Engineer: How can a small helical binder grip a patch of greasy strands edged by glycine-rich loops, where much of the available chemistry is backbone? The target is a bacterial gamma-glutamylcyclotransferase AIG2-like domain-containing protein.

The target sequence is MKVFVYGTLKPGEVNYSQCDRWVIEACPAIAMGQVYQLPFGYPAMVANGKGIVQGAVLSFADSAILQQLDEFEQHDPDVFQRYCPRLSPDAHHYQRRAIGVFNPEGISLGSVWTYLMTSTQVLQIGGVLVPSGNWRGIDIPPQMPSS

The starting binder is SPSEEEILAYVYNMIISMLEEAEALKAAGGGDDEAAARIAILISNASIALNIFAKNSDDPDQIEELRERLEALQ

Folding the sequences together gives this model.
């Protein structure tokens, strides 16, 4: 089972240690879309075909890890409510979707799970486009899980 | 799920859109630092998308046409 990661779960990013003991293989990968920095300290990808997102594919033994990743991607509702007090709680939810993913040489890696937001969600939250498509964590220790 | 053919058409349209925007910005003078930065990002993204397209397309004339347009921007 494979997951495309583009944020804090990437190898070398702050939350990779949350799942690294279950990762069989991690490979550089790219996907079609845009990635936005959220005001909460973590990113969101939109699968809009307007750019290139750079990340990694993480391989796992089975699909059991998806429940843990789904819980991890819920983040802290209190943090969300502080930054977006007028938004519905549903506005911070990622959707788990399968998307086409490629290696850096352009070879298809097939359809891979990832965590997406819609363009509407990112706009409402006040996300800032990462123009390179290569989100990198800031050097601030996290207080809680993020994606 | 989109078919491989649908994904490839999507990649093609993406490249065309990026080239058209970069060509338009360059024709408008390109002396603005913001425009130059945008052109550089479009060229970089189009180059990556074109490599994907070239690896998966069986139309060498279409690939060469896109490569020539991208090279003309650099």
């Amino acid at each position: 089972m494979k997951v495309f990661v583009y944020g804090t779960l990437k190898p070398g990013e702050v939350n990779y240690s949350q799942c690294d003991r279950w990762v069989i293989e991690a490979c550089p990968a790219i996907a079609m879309g845009q990635v936005y920095q959220l005001p909460f300290g973590y990113p969101a990808m939109v699968a809009n075909g307007k750019g290139i997102v750079q990340g990694a594919v993480l391989s796992f033994a089975d699909s059991a890890i998806l429940q843990q990743l789904d819980e991890f991607e819920q983040h802290d509702p209190d943090v969300f409510q502080r930054y977006c007090p007028r938004l519905s709680p549903d506005a911070h939810h990622y959707q788990r979707r399968a998307i086409g993913v490629f290696n850096p040489e352009g070879i298809s890696l097939g359809s891979v799970w990832t965590y997406l937001m819609t363009s509407t969600q990112v706009l409402q939250i006040g996300g800032v486009l990462v123009p390179s498509g290569n989100w990198r964590g800031i050097d601030i220790p996290p207080q809680m899980p993020s994606s | 799920s989109p078919s491989e053919e649908e994904i490839l058409a999507y990649v093609y349209n993406m490249i065309i859109s990026m080239l058209e925007e970069a060509e338009a910005l360059k024709a408008a003078g390109g002396g603005d630092d913001e425009a130059a930065a945008r052109i550089a990002i479009l060229i970089s993204n189009a180059s990556i998308a074109l490599n994907i397209f070239a690896k998966n397309s069986d139309d060498p004339d279409q690939i060469e046409e896109l490569r020539e347009r991208l090279e003309a921007l650099q």

Analyst: It has to match nonpolar surface while finding partners for the polar groups it buries. Every structure and outcome here is computed, with no affinity measurement behind it.

Engineer: The binder's Asn56, on helix 2, hydrogen-bonds to the backbone of target Gly106. What does asparagine 56 to valine do?

Analyst: Predicted binding is greatly reduced, and the mutant has no reliable placement on the target. Valine's side chain cannot hydrogen-bond, which probably costs it the hold on that loop.

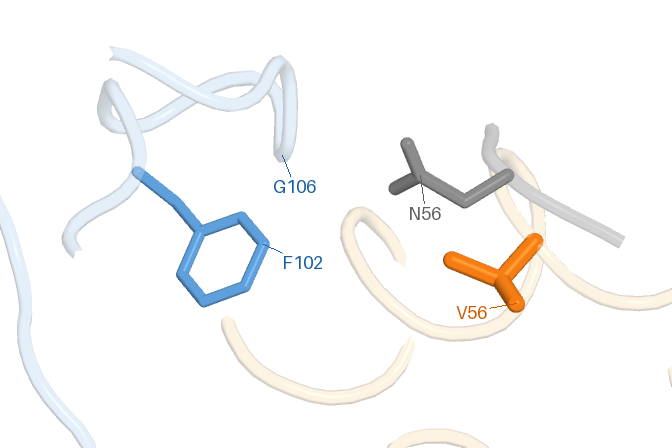
Asparagine 56 to valine near target Phe102 and Gly106, with the old side chain gray, the new one orange and target residues blue. Here and below, any dashes link polar atoms that lie close in one sampled model; some don't hold up in repeat predictions, and the text doesn't count them.

Engineer: What about asparagine 56 to glutamate, a polar replacement at the same Gly106 contact?

Analyst: Again predicted binding is sharply reduced, with no dependable pose. Glutamate is longer, charged and unable to donate a hydrogen bond, so polarity alone seems insufficient.

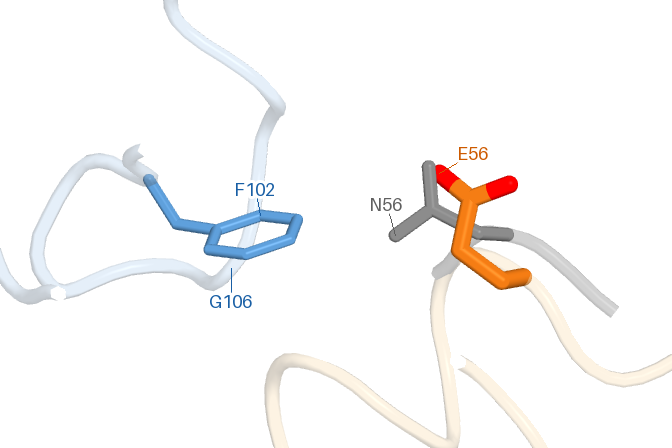
Asparagine 56 to glutamate near target Phe102 and Gly106.

Engineer: Glu20, on binder helix 1, has no lasting contact with the target. How does glutamate 20 to lysine fare?

Analyst: Predicted binding is improved, and this becomes the best design so far. Lys20 makes no lasting contact either, so the contacts don't explain the gain.

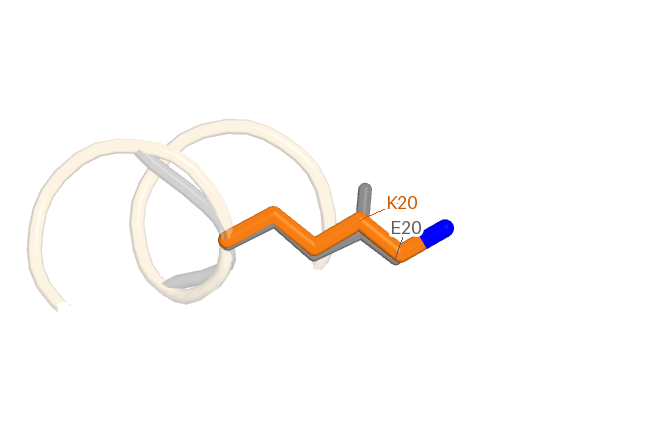
Glutamate 20 to lysine, with the old binder laid onto the new pose and no target residue near enough to draw.

Engineer: With Lys20 kept, take glutamate 4 to methionine. In this design, Glu4 on helix 1 has no regular target partner.

Analyst: That swap leaves predicted binding reduced. Met4 only grazes target Phe102. Some contacts form elsewhere, but binder Ile7 leaves target Gly100, and binder Tyr10 loses target Met32 and its bond to Ala47. A shift of the helix may outweigh the new contacts.

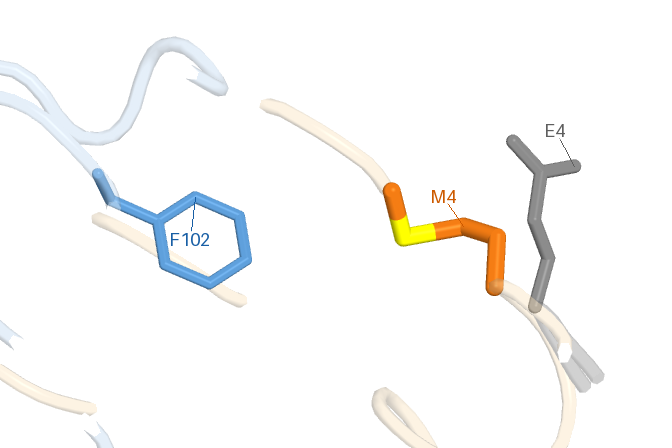
Glutamate 4 to methionine near target Phe102, with the old binder laid onto the new pose.

Engineer: Now tyrosine 10 to leucine with isoleucine 52 to threonine. Binder Tyr10 lies against target Met32 and Gly49 and bonds to the Ala47 and Gly49 backbone. Binder Ile52 rests on target Ile30 and Phe102.

Analyst: Predicted binding is heavily reduced, and the binder sits differently. Leu10 now meets target Ile30, Ile52 and Glu105, while Thr52 holds nothing consistently. Losing a hydrogen-bonding ring or losing nonpolar bulk could each be responsible.

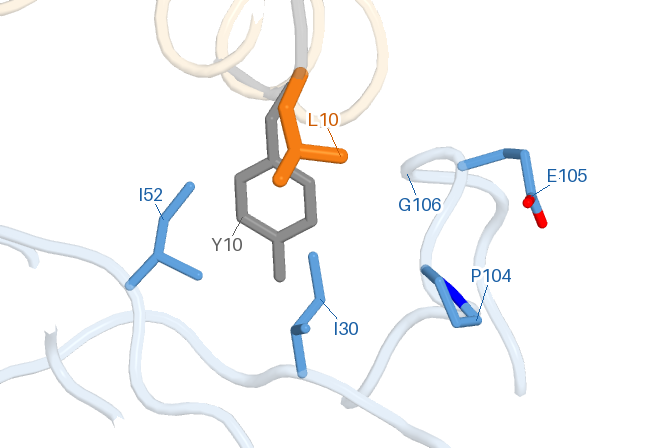
Tyrosine 10 to leucine near target Ile30, Ile52 and Glu105, with the old binder laid onto the new pose.

Engineer: On helix 1, Ile7 covers target Gly100 and Phe102, and Met18 touches target Lys50 and Gly51. What of isoleucine 7 to leucine plus methionine 18 to leucine?

Analyst: Together they give reduced predicted binding. Leu7 keeps only Phe102, and Leu18 loses its hold on the loop. Shape may matter even among similar nonpolar residues, though neither swap is isolated.

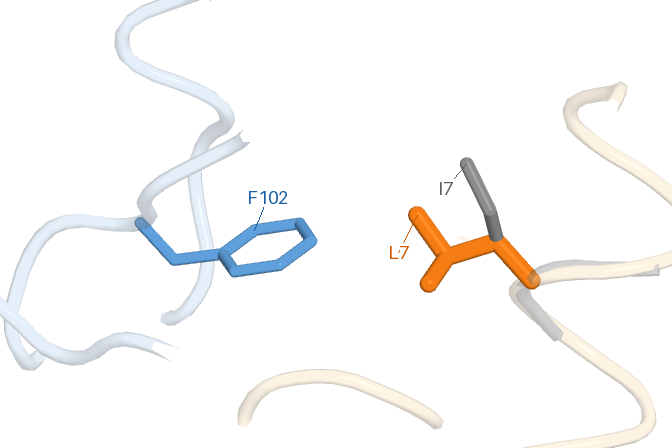
Isoleucine 7 to leucine beside target Phe102, with the old binder laid onto the new pose.

Engineer: Ser1, at the binder's tip, just brushes target Ala98 and Ser111. What happens with serine 1 to tyrosine?

Analyst: Predicted binding is essentially unchanged, so the swap is not kept. The ring lies against target Ala98, Ser111 and Trp113, but contact made by a probably mobile chain end may be worth little.

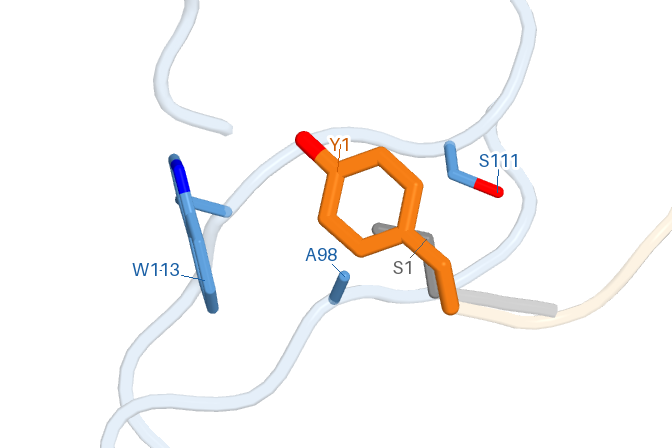
Serine 1 to tyrosine by target Ala98, Ser111 and Trp113.

Engineer: Met14, on helix 1, reaches target Met32, Gly49, Gly51 and Ile52. And methionine 14 to isoleucine?

Analyst: This mutant shows improved predicted binding and is now the best design so far. Ile14 touches only Met32, and binder Tyr10 loses its bond to Gly49. But binder Glu21 gains a salt bridge to target Lys50, binder Ala49 meets Met32, and binder Asn56 meets target Ser108. The shorter, stiffer side chain may let both helices settle better.

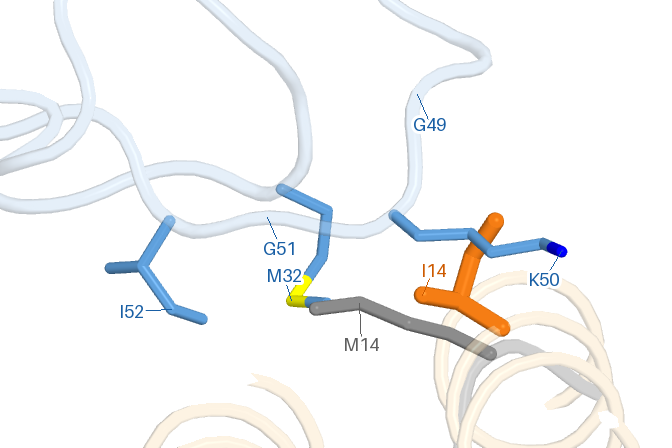
Methionine 14 to isoleucine among target Met32, Gly49, Lys50, Gly51 and Ile52.

Engineer: In that design, Tyr10 touches target Met32 and bonds to the Ala47 backbone. How about tyrosine 10 to isoleucine?

Analyst: Predicted binding is reduced. Ile10 touches target Gly49 instead, and binder Pro2, Ile7 and Val11 each lose a strand contact. With no side-chain donor to hold the loop, helix 1 appears to slip.

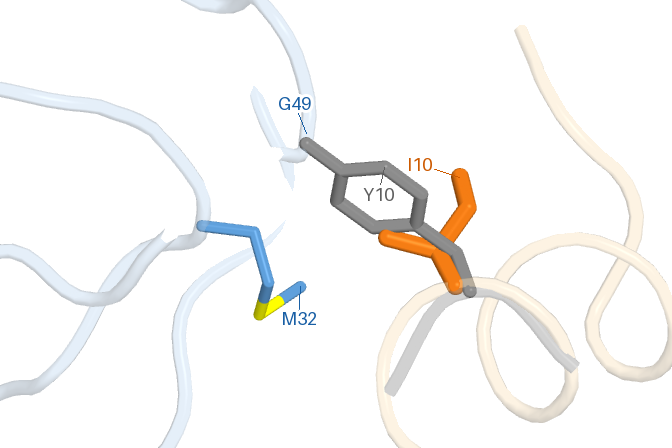
Tyrosine 10 to isoleucine near target Met32 and Gly49, with the old binder laid onto the new pose.

Engineer: Pro2, just before helix 1, sits against target Ala98 and Ser111. What follows from proline 2 to phenylalanine?

Analyst: The result is strongly reduced predicted binding. Phe2 finds no stable contact. Proline's compact, rigid ring probably both fits the strands and sets up the start of the helix.

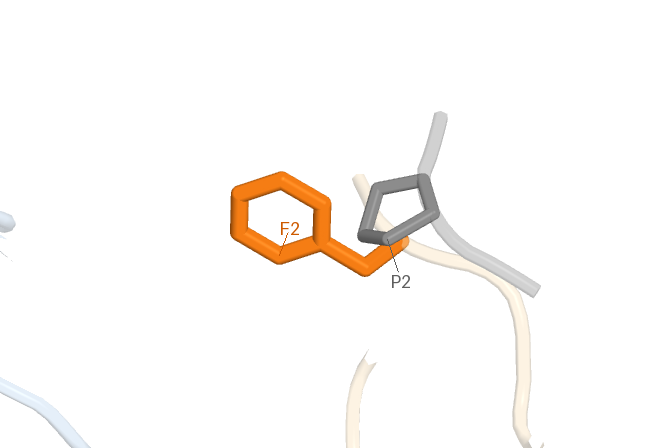
Proline 2 to phenylalanine, with the old binder laid onto the new pose and no target residue within drawing range.

Engineer: Binder Glu4 now hydrogen-bonds to target Ser108, and Glu21 pairs with target Lys50. Consider glutamate 4 to aspartate with glutamate 21 to lysine.

Analyst: Predicted binding is reduced for the pair, and both interactions vanish. Aspartate may be too short, and lysine carries the same charge as Lys50, but their effects can't be separated.

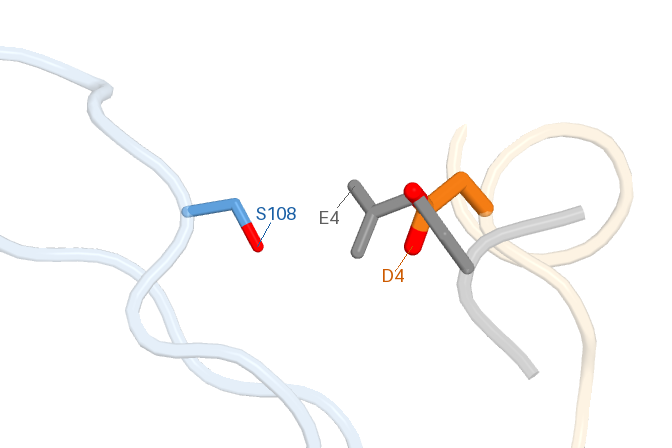
Glutamate 4 to aspartate near target Ser108.

Engineer: What if that Lys50 partner changes alone, glutamate 21 to threonine?

Analyst: Predicted binding is reduced by a wide margin. Thr21 makes no persistent contact, and binder Pro2, Glu4 and Ile7 lose contacts further along. The salt bridge probably helps position helix 1, though that doesn't explain why threonine fares worse than the mutant carrying lysine here.

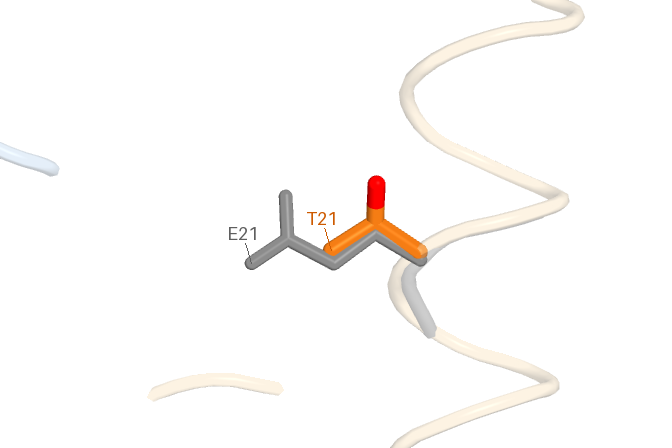
Glutamate 21 to threonine, with the old binder laid onto the new pose and no target residue close enough to show.

Engineer: On helix 2, Ile41 has no steady partner at this point, and Ala49 touches target Met32. What about isoleucine 41 to leucine with alanine 49 to glycine?

Analyst: Predicted binding is improved, making this the best design so far. Leu41 skims target Pro131, and the binder's Gly49 skims target Ile52. Such faint contacts hardly explain the gain, and neither swap can take sole credit.

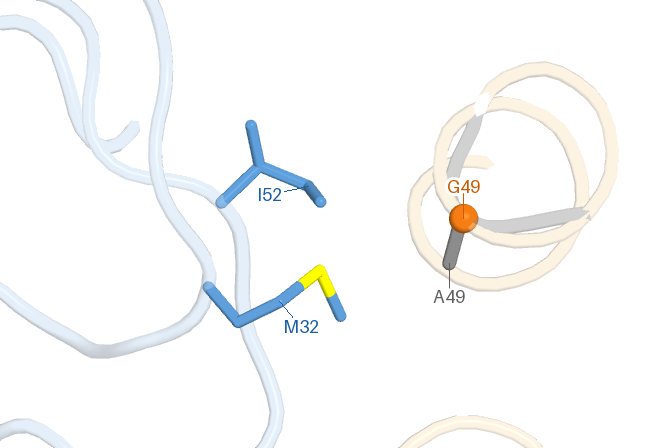
Alanine 49 to glycine near target Met32 and Ile52.

Engineer: From there, isoleucine 7 to tyrosine with asparagine 45 to proline? Binder Ile7 contacts target Gly100, Phe102 and Ser111, and binder Asn45 contacts target Gly51 and Ile52.

Analyst: Predicted binding is severely reduced, with no trustworthy pose. Tyrosine may crowd the strands, and proline may disrupt helix 2. Either could be enough.

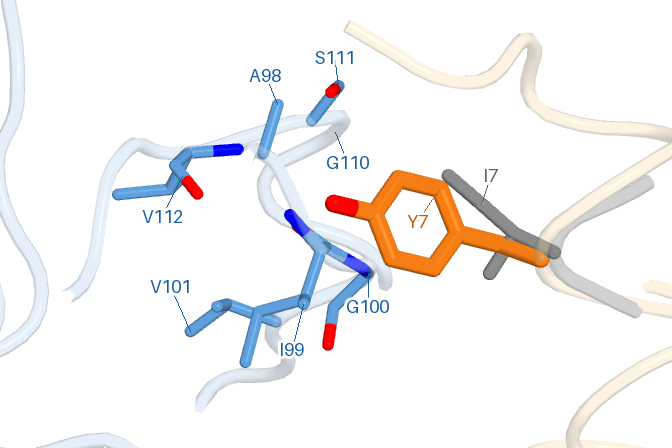
Isoleucine 7 to tyrosine near target Gly100, Val101 and Ser111, with the mutant laid onto the earlier design's pose.

Engineer: Binder Val11 touches target Met32 and Phe102. Asn56 now lies against target Phe102 and Ser108 and bonds to the Gly106 and Ser108 backbone. What of valine 11 to asparagine with asparagine 56 to isoleucine?

Analyst: No convincing placement emerges, and predicted binding is greatly reduced. The swaps put a polar group on a greasy patch and a greasy group at a hydrogen-bonding site. The earlier valine mutant suggests the change at 56 could suffice.

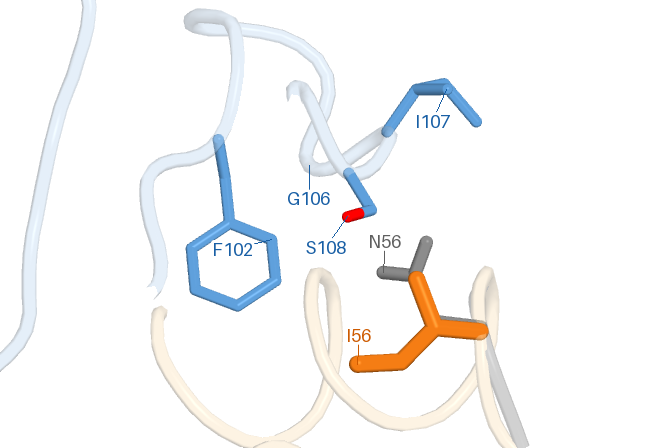
Asparagine 56 to isoleucine by target Phe102, Gly106, Ile107 and Ser108, with the mutant laid onto the earlier design's pose.

Engineer: And asparagine 56 to alanine, a small residue facing that same loop?

Analyst: It too has sharply reduced predicted binding and no settled pose. Alanine is unlikely to clash, which points to the missing amide as the cause.

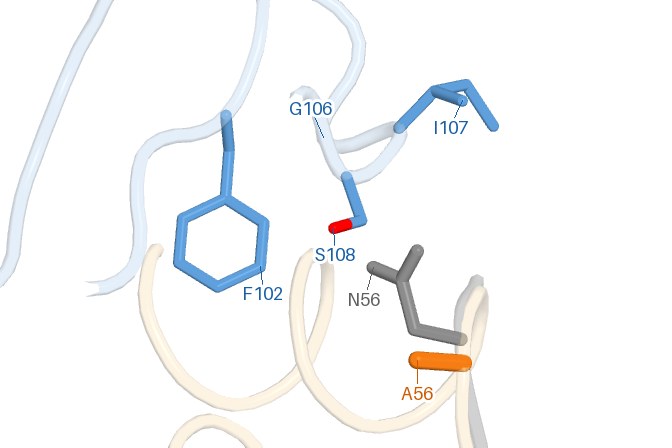
Asparagine 56 to alanine by target Phe102, Gly106, Ile107 and Ser108, with the mutant laid onto the earlier design's pose.

Engineer: Binder Tyr10 currently bonds to the backbone of target Ala47 and Asn48. How does tyrosine 10 to tryptophan compare?

Analyst: Predicted binding is about level, and tyrosine stays. Trp10 bonds to Ala47 and leans on both residues, although binder Glu4 loses its bond to target Ser108. Unlike leucine or isoleucine, tryptophan offers a ring with a donor, which may be what this position needs.

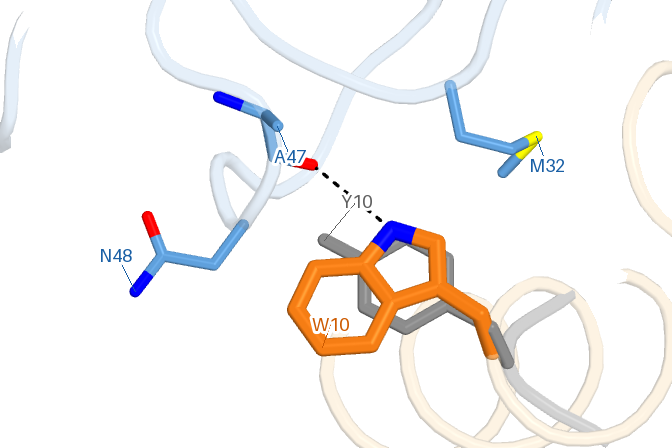
Tyrosine 10 to tryptophan near target Met32, Ala47 and Asn48.

Engineer: What about asparagine 56 to serine, putting a hydroxyl where the amide bonds to target Gly106 and Ser108?

Analyst: Predicted binding is much reduced. Ser56 keeps no regular contact, and binder Pro2, Glu4 and Tyr10 each lose one. Serine is probably too short to bridge the loop. Of the residues tried, only asparagine seems to combine the reach and the bonding groups.

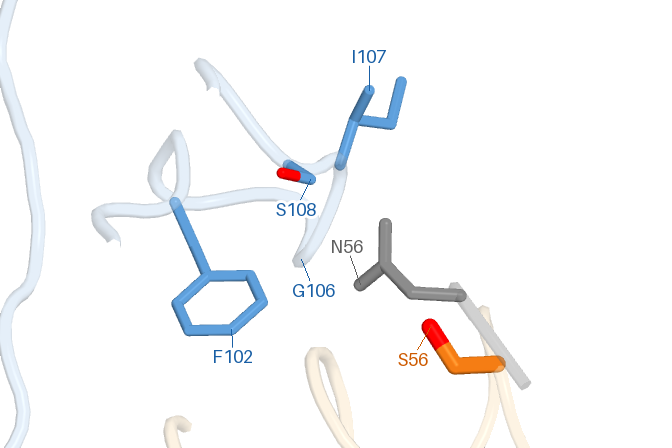
Asparagine 56 to serine by target Phe102, Gly106, Ile107 and Ser108.

Engineer: Which design comes out best overall?

Analyst: The one carrying methionine 14 to isoleucine, glutamate 20 to lysine, isoleucine 41 to leucine and alanine 49 to glycine. Its predicted binding is greatly improved over the start, and its interface is modelled with confidence.

Its sequence is SPSEEEILAYVYNIIISMLKEAEALKAAGGGDDEAAARIALLISNASIGLNIFAKNSDDPDQIEELRERLEALQ

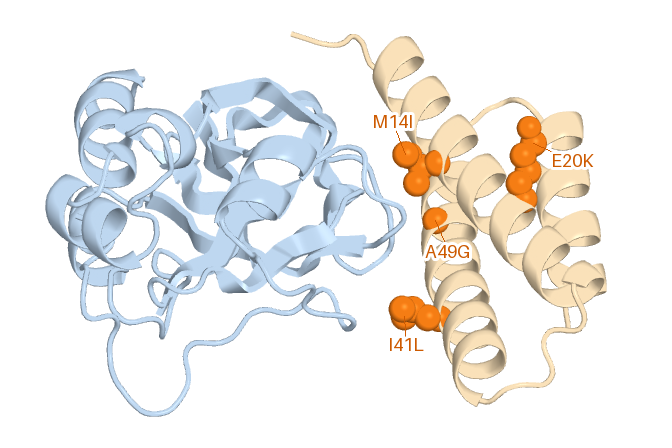
The whole final complex, with the target pale blue, the binder pale orange and side chains that differ from the start as orange spheres.

Engineer: So what does this target want from a binder?

Analyst: The predictions favor a compact nonpolar center with polar anchors around it. Binder Ile7, Val11, Ile14, Ile48 and Ile52 cover target Ile30, Met32, Ile52 and Phe102, with binder Pro2 against target Ala98 and Ser111. Apart from Ile14 and Pro2, those positions are never changed singly, so their individual needs are less certain.

The clearest preference is asparagine at binder position 56, bonding to the backbone of target Gly106 and Ser108, with binder Asn51 and Lys55 holding the Glu105 backbone nearby. Position 10 favors an aromatic hydrogen-bond donor facing target Ala47, and position 21 a glutamate facing target Lys50. The predictions argue against replacing these anchors with nonpolar or shorter residues, putting a bulky ring at position 2, or assuming that more contact from one side chain makes a better design.